The target was oligoribonuclease from Actinomycetes.

Target sequence: MSISSERIVWIDCEMTGLDVEDDALVEVGVLVTDADLNILGSGVEFVIKPGDESPAGALENMNDFVRSMHEASGLLPDIEHGVSMDYAQEQVLRYIKKYVPV

Starting nanobody binder, numbered sequentially along the chain: QVQLVESGGGLVQAGGTLKLSCAASGSIRGIVQMAWYRQAPGKQRELVASILKFGATAYADSVKGRFTISKDNAENTLYLRMNSLKPEDTAVYYCKAVKLYGPNSYDYWGQGTQVTVSS

All structures and changes in binding were computed predictions, and none was confirmed by measurement.

## Mutant 1

Q33W and K53H were predicted to make the binder far looser than the starting sequence, which remained the parent. In CDR1, Trp33 kept glutamine's hydrogen bond to the backbone of target Leu37 and its contact with Ile39. In CDR2, the shorter, mostly uncharged His53 lost lysine's salt bridge to target Asp12, the likelier cause of the drop.

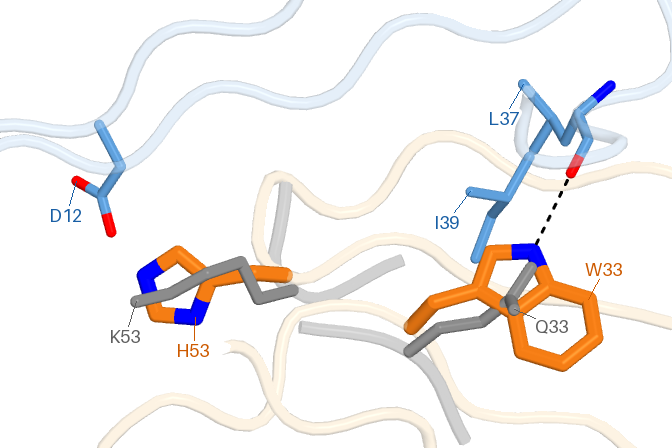
Q33W and K53H beside target Asp12, Leu37 and Ile39, with old side chains gray, new ones orange and target residues blue. Each close-up shows one of several predicted models, with close polar atoms joined by dashes; the text follows the consensus of the predictions, so the two can differ.

## Mutant 2

When it came to R29W, Q33N, F54H and A58G, predicted binding got far worse. In the parent sequence, Arg29 formed salt bridges with target Glu27, Glu45 and Asp78, which tryptophan cannot do. The mutant could not be placed reliably on the target, however, so no single substitution could be blamed.

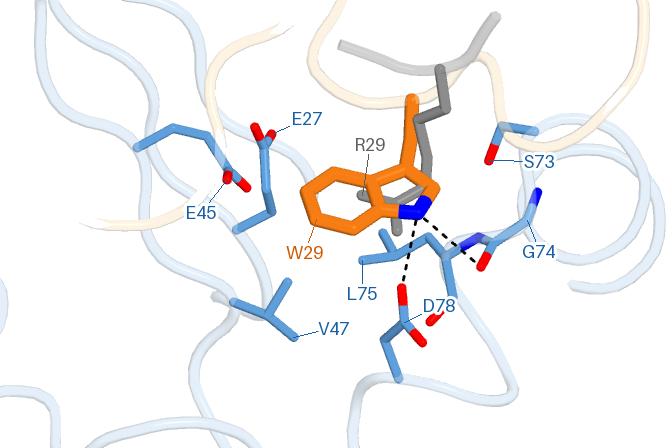
R29W with target Glu27, Glu45, Ser73 and Asp78.

## Mutant 3

After R29K, V32S, L52V and L100V, the binder was expected to hold the target far more loosely than the parent sequence did. No dependable bound structure emerged to explain why. Lysine preserved the charge at position 29, but the other substitutions shrank side chains that had lain against hydrophobic target residues, including Trp10, Leu31 and Leu37.

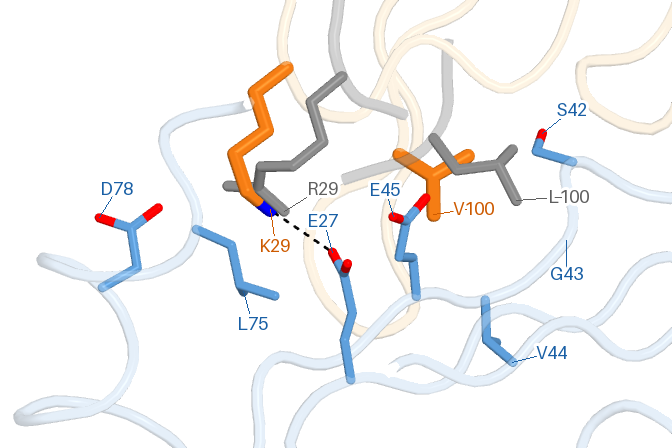
R29K and L100V with target Glu27, Val44, Glu45 and Asp78.

## Mutant 4

V98T and P103L, both in CDR3, gave a binder predicted to be tighter than the parent sequence. Thr98, like valine, only grazed target Ile39. Leu103 kept proline's contact with target Phe46 and also reached Gln91 on a target helix, so its longer side chain may have supplied the gain. Both substitutions were carried forward.

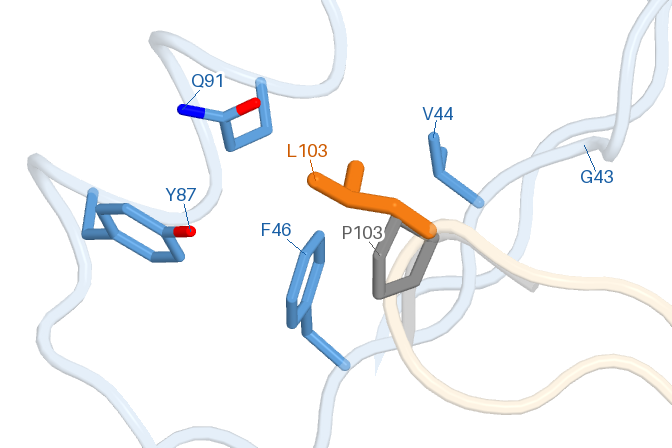
P103L with target Phe46, Tyr87 and Gln91.

## Mutant 5

With G30R, F54G, Y101R and L103I, modelled binding got worse. Arg30 gained salt bridges to target Glu45 and Asp78, Arg101 stayed peripheral, and Ile103 traded contacts with target Phe46 and Gln91 for a backbone hydrogen bond to Ser42. Gly54 gave up all of phenylalanine's packing against target Trp10, Ile11 and Asp12. The lost packing plausibly outweighed the new polar contacts.

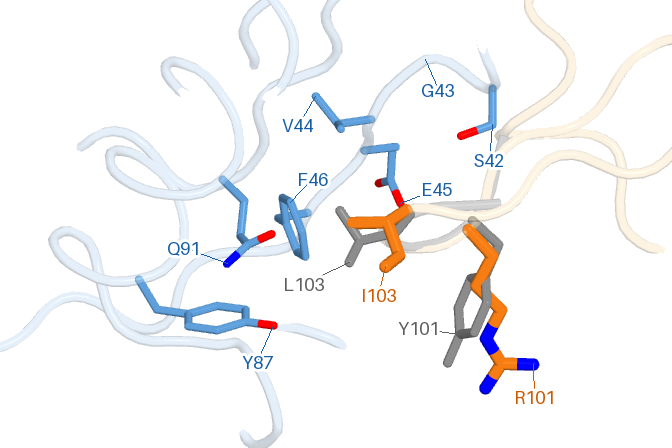
L103I and Y101R with target Ser42, Glu45, Phe46 and Gln91.

## Mutant 6

After L100V, Y101K, G102L and L103T, the binder was predicted to hold on more tightly, and this mutant became the parent sequence. Val100 left target Leu31 and lay along Gly43, Val44 and Glu45, while Lys101, like tyrosine, only brushed Glu45.

Leu102 kept the backbone hydrogen bond to target Glu45 and added a contact with Phe46. Thr103 lost target Gln91 but still touched Phe46, and its backbone hydrogen-bonded to Ser42. Together the substitutions seemed to fit CDR3 more closely along this target strand.

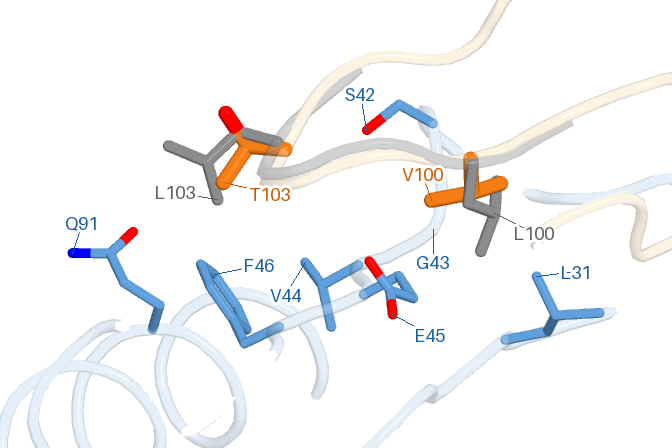
L100V and L103T with target Leu31, Ser42, Val44 and Phe46.

## Mutant 7

V100A and S105N left the binder far looser than the new parent sequence in the prediction. Ala100 no longer lay against target Gly43, Val44 and Glu45, and Asn105 scarcely met Ser42, where serine had rested. The backbone hydrogen bonds of binder Leu102 and Thr103 also vanished, suggesting that the original side chains had helped seat the whole loop.

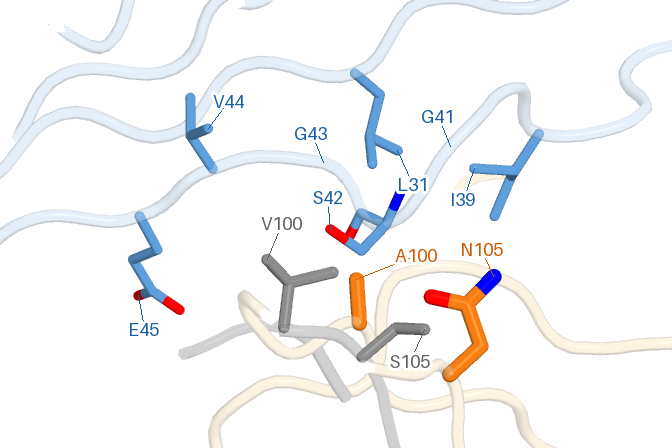
V100A and S105N with target Leu31, Ser42, Val44 and Glu45.

## Mutant 8

As for R29N and Q33A, computed binding got worse. Short, neutral Asn29 lost the salt bridges to target Glu27, Glu45 and Asp78, along with the hydrogen bond to the Ser73 backbone. Ala33 could not replace glutamine's hydrogen bond to the backbone of target Leu37. Either loss could have contributed.

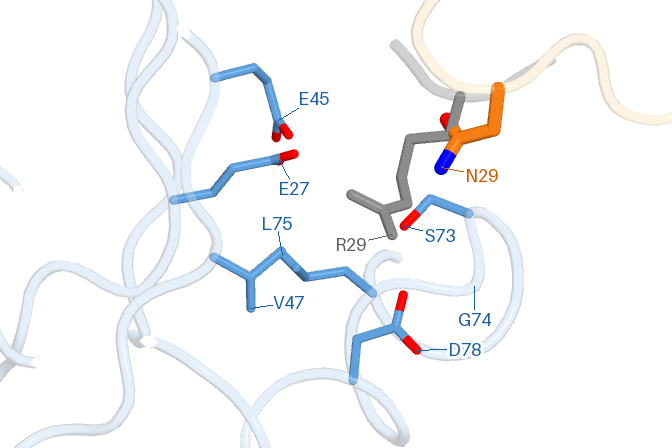
R29N with target Glu27, Glu45, Ser73 and Asp78.

## Mutant 9

After V100L, K101Y, L102G and T103P, which restored the starting residues at these positions, the modelled grip was far looser than that of the parent sequence. Leu100 regained target Leu31 and the loop's backbone hydrogen bonds survived. The evident loss was the contact between binder residue 102 and target Phe46, which hardly explained so large a drop.

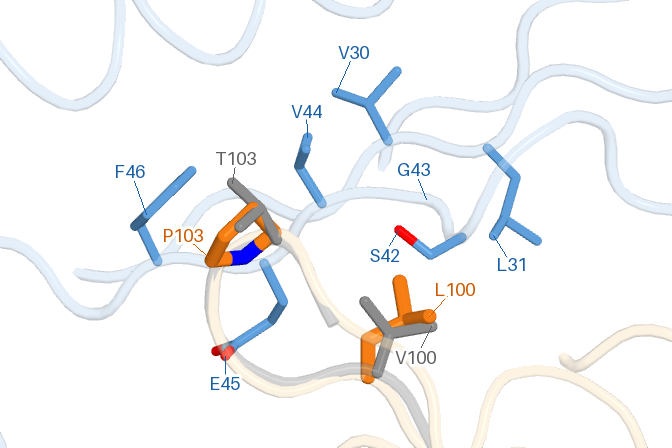
V100L and T103P with target Leu31, Ser42, Glu45 and Phe46.

## Mutant 10

N104M and S105R were predicted to leave binding on par with the parent sequence, which was retained. Met104 remained at the fringe of target Ser42, and Arg105 rested against that residue as serine had. The longer side chains found no new partners, so this end of CDR3 appeared to have room for them but little to offer.

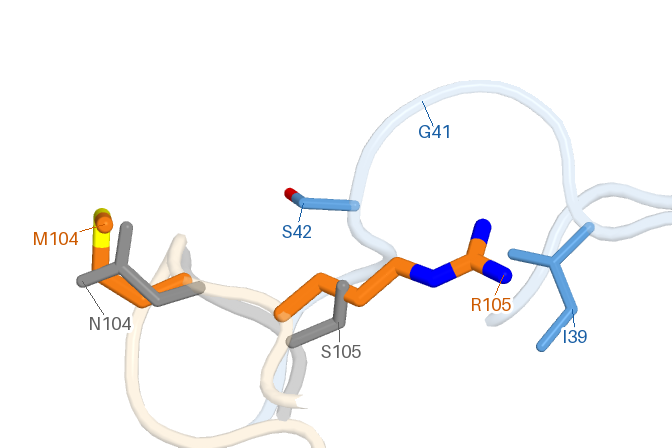
S105R and N104M with target Ile39, Gly41 and Ser42.

## Mutant 11

When it came to F54R, L102V, N104S and S105G, predicted binding declined. Val102 kept leucine's contacts, Ser104 stayed marginal and Gly105 largely lost target Ser42. Arg54 gained a salt bridge with target Asp12 but left Trp10 and Ile11, and binder Ala56 came away from target Leu37. A charge pair may have been a poor exchange for an aromatic ring covering hydrophobic surface.

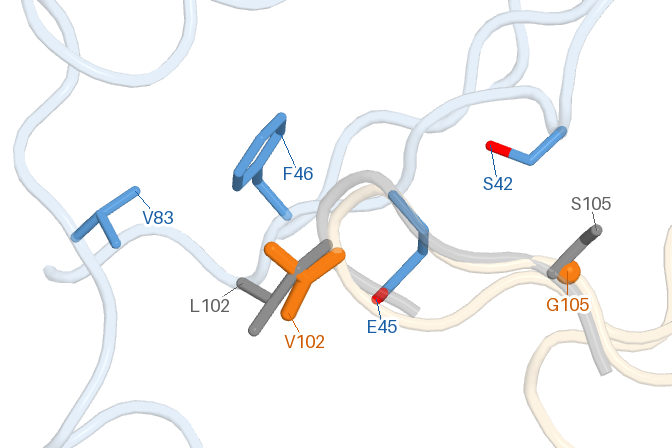
L102V and S105G with target Ser42, Glu45 and Phe46.

## Mutant 12

After F54L, A56Y, A58G and L102D, the binder was expected to hold on more loosely than the parent sequence did. Packing thinned across CDR2: Leu54 lost target Ile11, Tyr56 lost target Leu37, and Gly58 gave up alanine's fit against target Asp36 and Leu37. Asp102 kept leucine's contacts, although a negative charge near target Glu45 may have added a penalty.

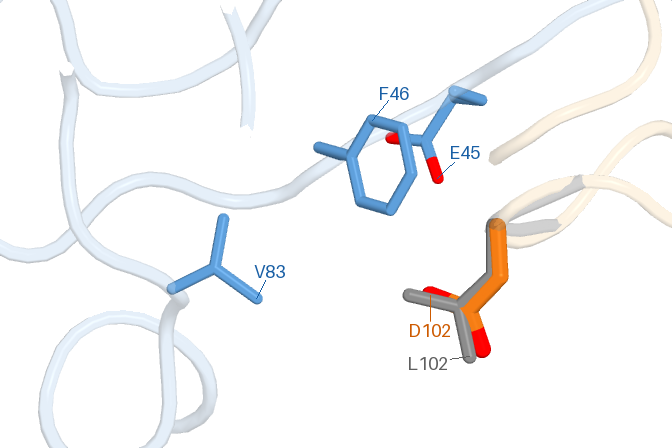
L102D with target Glu45, Phe46 and Val83.

## Mutant 13

V100L and K101Y produced a binder computed to be looser than the parent sequence. Leu100 reached target Leu31 at the expense of Val44, while Tyr101, like lysine, only skimmed target Glu45. Valine, which favors extended backbones, may have suited this strand better, or lysine may have offered attraction to the acidic surface from a distance. The paired change could not separate these ideas.

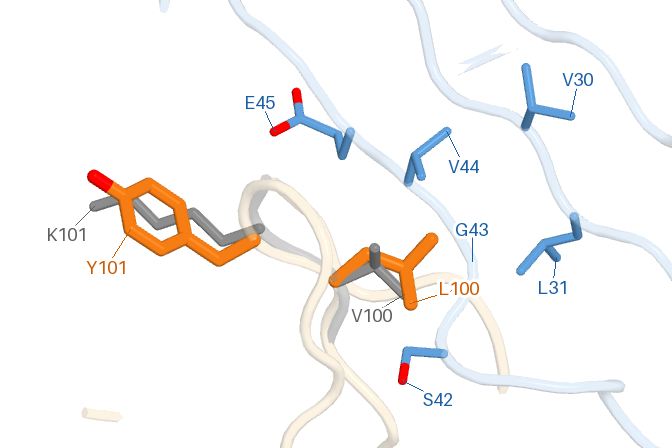
V100L and K101Y with target Leu31, Val44 and Glu45.

## Mutant 14

With V32D, F54Y, A58V and V100Y, predicted binding got far worse. The mutant's placement was too uncertain for its contacts to be read. Asp32 put a charge where valine had met hydrophobic target Leu31, and the other substitutions enlarged side chains already in contact, so charge burial and crowding were both possible causes.

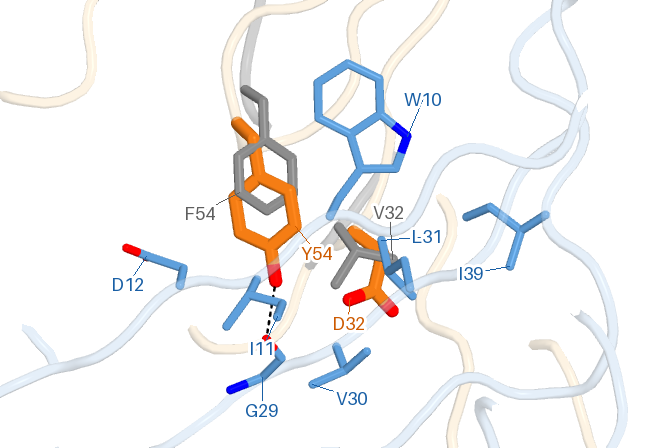
F54Y and V32D with target Trp10, Asp12 and Leu31.

## Mutant 15

After R29I and F54I, the modelled binder held the target more loosely than the parent sequence did. Ile29 still touched target Ser73 and Leu75 but had none of arginine's salt bridges or hydrogen bonding. Ile54 kept target Trp10 while losing Ile11 and Asp12. Hydrophobic contact alone apparently could not replace the combination of a positive charge and a broad ring.

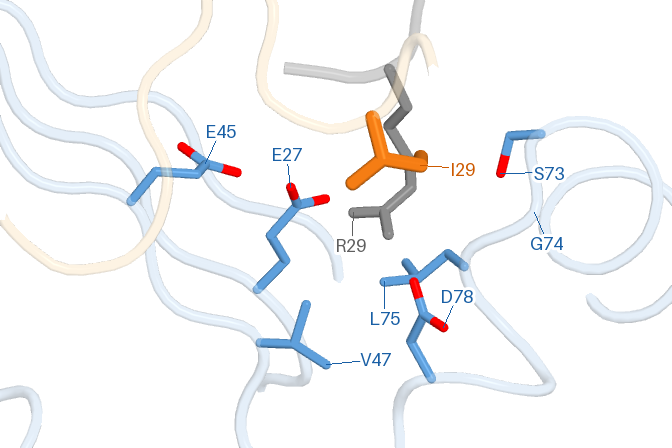
R29I with target Glu27, Glu45, Ser73, Leu75 and Asp78.

## Mutant 16

T98I, L102G, T103I and N104S gave predicted binding level with the parent sequence and were not carried forward. Gly102 lost target Phe46 but kept its backbone hydrogen bond, and Ser104 changed little. Meanwhile, Ile98 settled against target Ile39 and Ile103 reached target Gln91. Hydrophobic gains elsewhere in CDR3 may thus have offset the missing leucine.

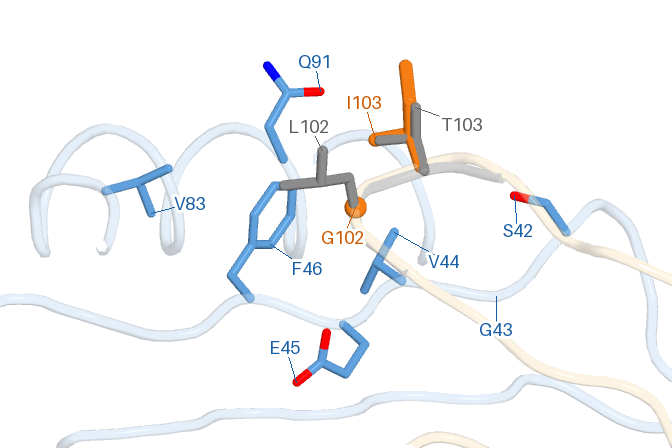
T103I and L102G with target Ser42, Glu45, Phe46 and Gln91.

## Mutant 17

In the case of L52Y and K101R, computed binding got far worse. Arg101 made only glancing contact with target Glu45 and Asp78. Tyr52 stayed on target Trp10 but exchanged Leu37 for Leu31. Its neighbors suffered too, as Phe54 lost target Trp10 and Ile11 and Ala56 lost target Leu37. The larger ring probably pushed CDR2 out of its close fit.

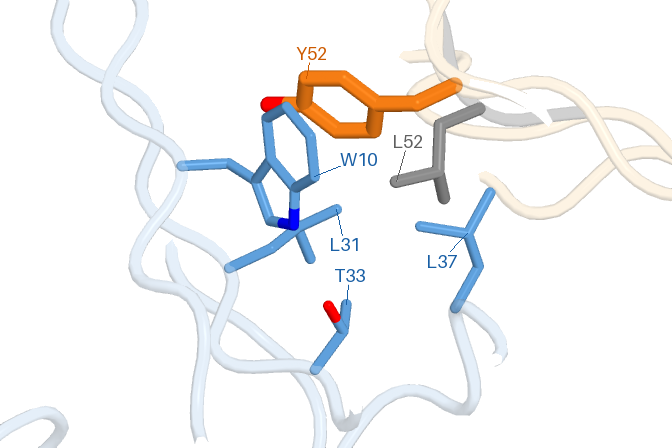
L52Y with target Trp10, Leu31, Thr33 and Leu37.

## Mutant 18

After V32T and S105F, the binder was predicted to hold on far more loosely than the parent sequence did. The contacts did not explain this, since Thr32 still met target Leu31 and Phe105 still met target Ser42. A hydroxyl beside that hydrophobic leucine might have been costly. Size alone at position 105 seemed a weaker explanation, given that arginine had been tolerated there.

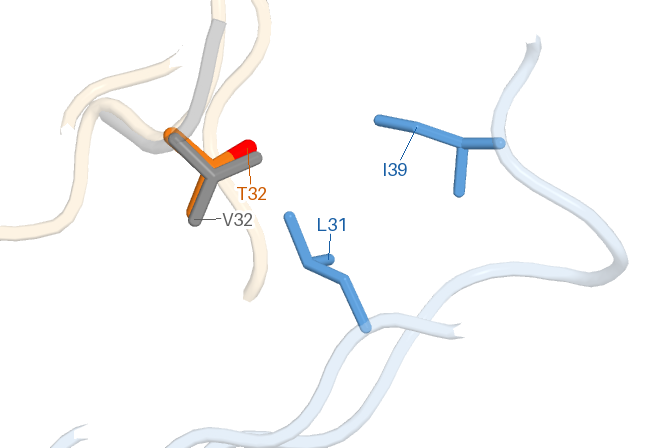
V32T with target Leu31 and Ile39.

## Mutant 19

L52A and T57I were predicted to make the binder far looser than the parent sequence. Ile57, like threonine, hardly reached target Leu37. Ala52 lost target Trp10 and most of its contact with Leu37, probably leaving a gap. Read alongside the tyrosine mutant, this suggested that position 52 needed a side chain of about leucine's size.

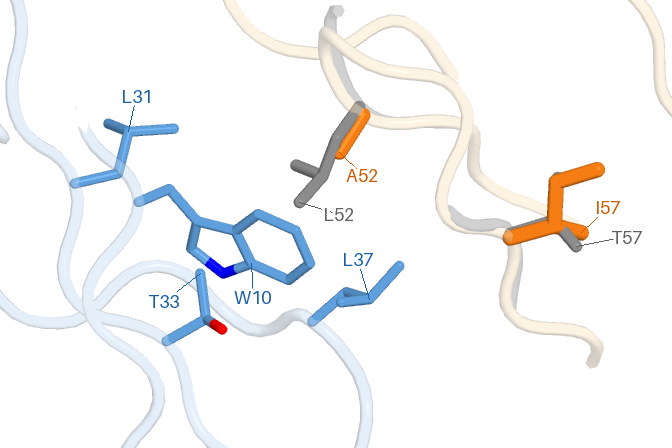
L52A and T57I with target Trp10, Leu31 and Leu37.

## The final design and what the target favored

The best design overall was mutant 6, which differed from the start by V98T, L100V, Y101K, G102L and P103T. It was predicted to bind far better than the starting nanobody, with a confidently modelled interface.

Final sequence: QVQLVESGGGLVQAGGTLKLSCAASGSIRGIVQMAWYRQAPGKQRELVASILKFGATAYADSVKGRFTISKDNAENTLYLRMNSLKPEDTAVYYCKATKVKLTNSYDYWGQGTQVTVSS

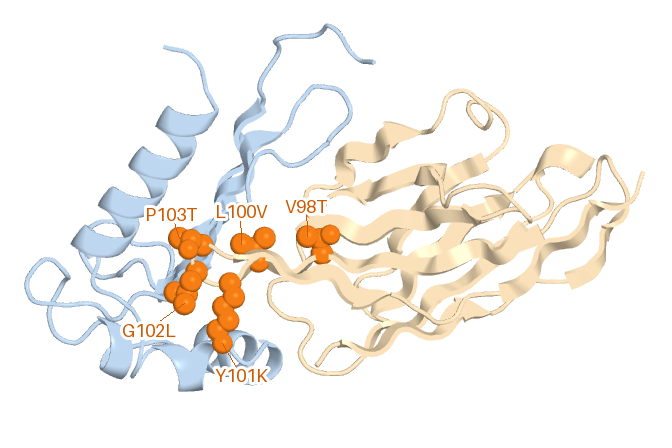
The whole final complex, with the target pale blue, the binder pale orange and side chains that differ from the start as orange spheres.

Because substitutions always came in groups, the preference at each position was an inference. In CDR1, the predictions favored a long, positive Arg29 among target Glu27, Glu45 and Asp78, a nonpolar Val32 against target Leu31, and Gln33 hydrogen-bonded to the target backbone. In CDR2, they favored a close hydrophobic fit around target Trp10 and Leu37, built from medium-sized Leu52, aromatic Phe54 and small Ala56 and Ala58, with Lys53 paired to target Asp12.

The predicted gains came in CDR3, where the favored loop made backbone hydrogen bonds to target Ser42 and Glu45. It placed a compact Val100 along the target strand, followed by Lys101, and covered target Phe46 with Leu102 and Thr103. Binder positions 104 and 105 accepted some changes without benefit.

The predictions argued against removing the charge at binder position 29 or 53, making 32 polar, resizing 52, replacing the phenylalanine at 54, or moving far from valine's size at 100. New salt bridges did not rescue mutants that had given up hydrophobic packing.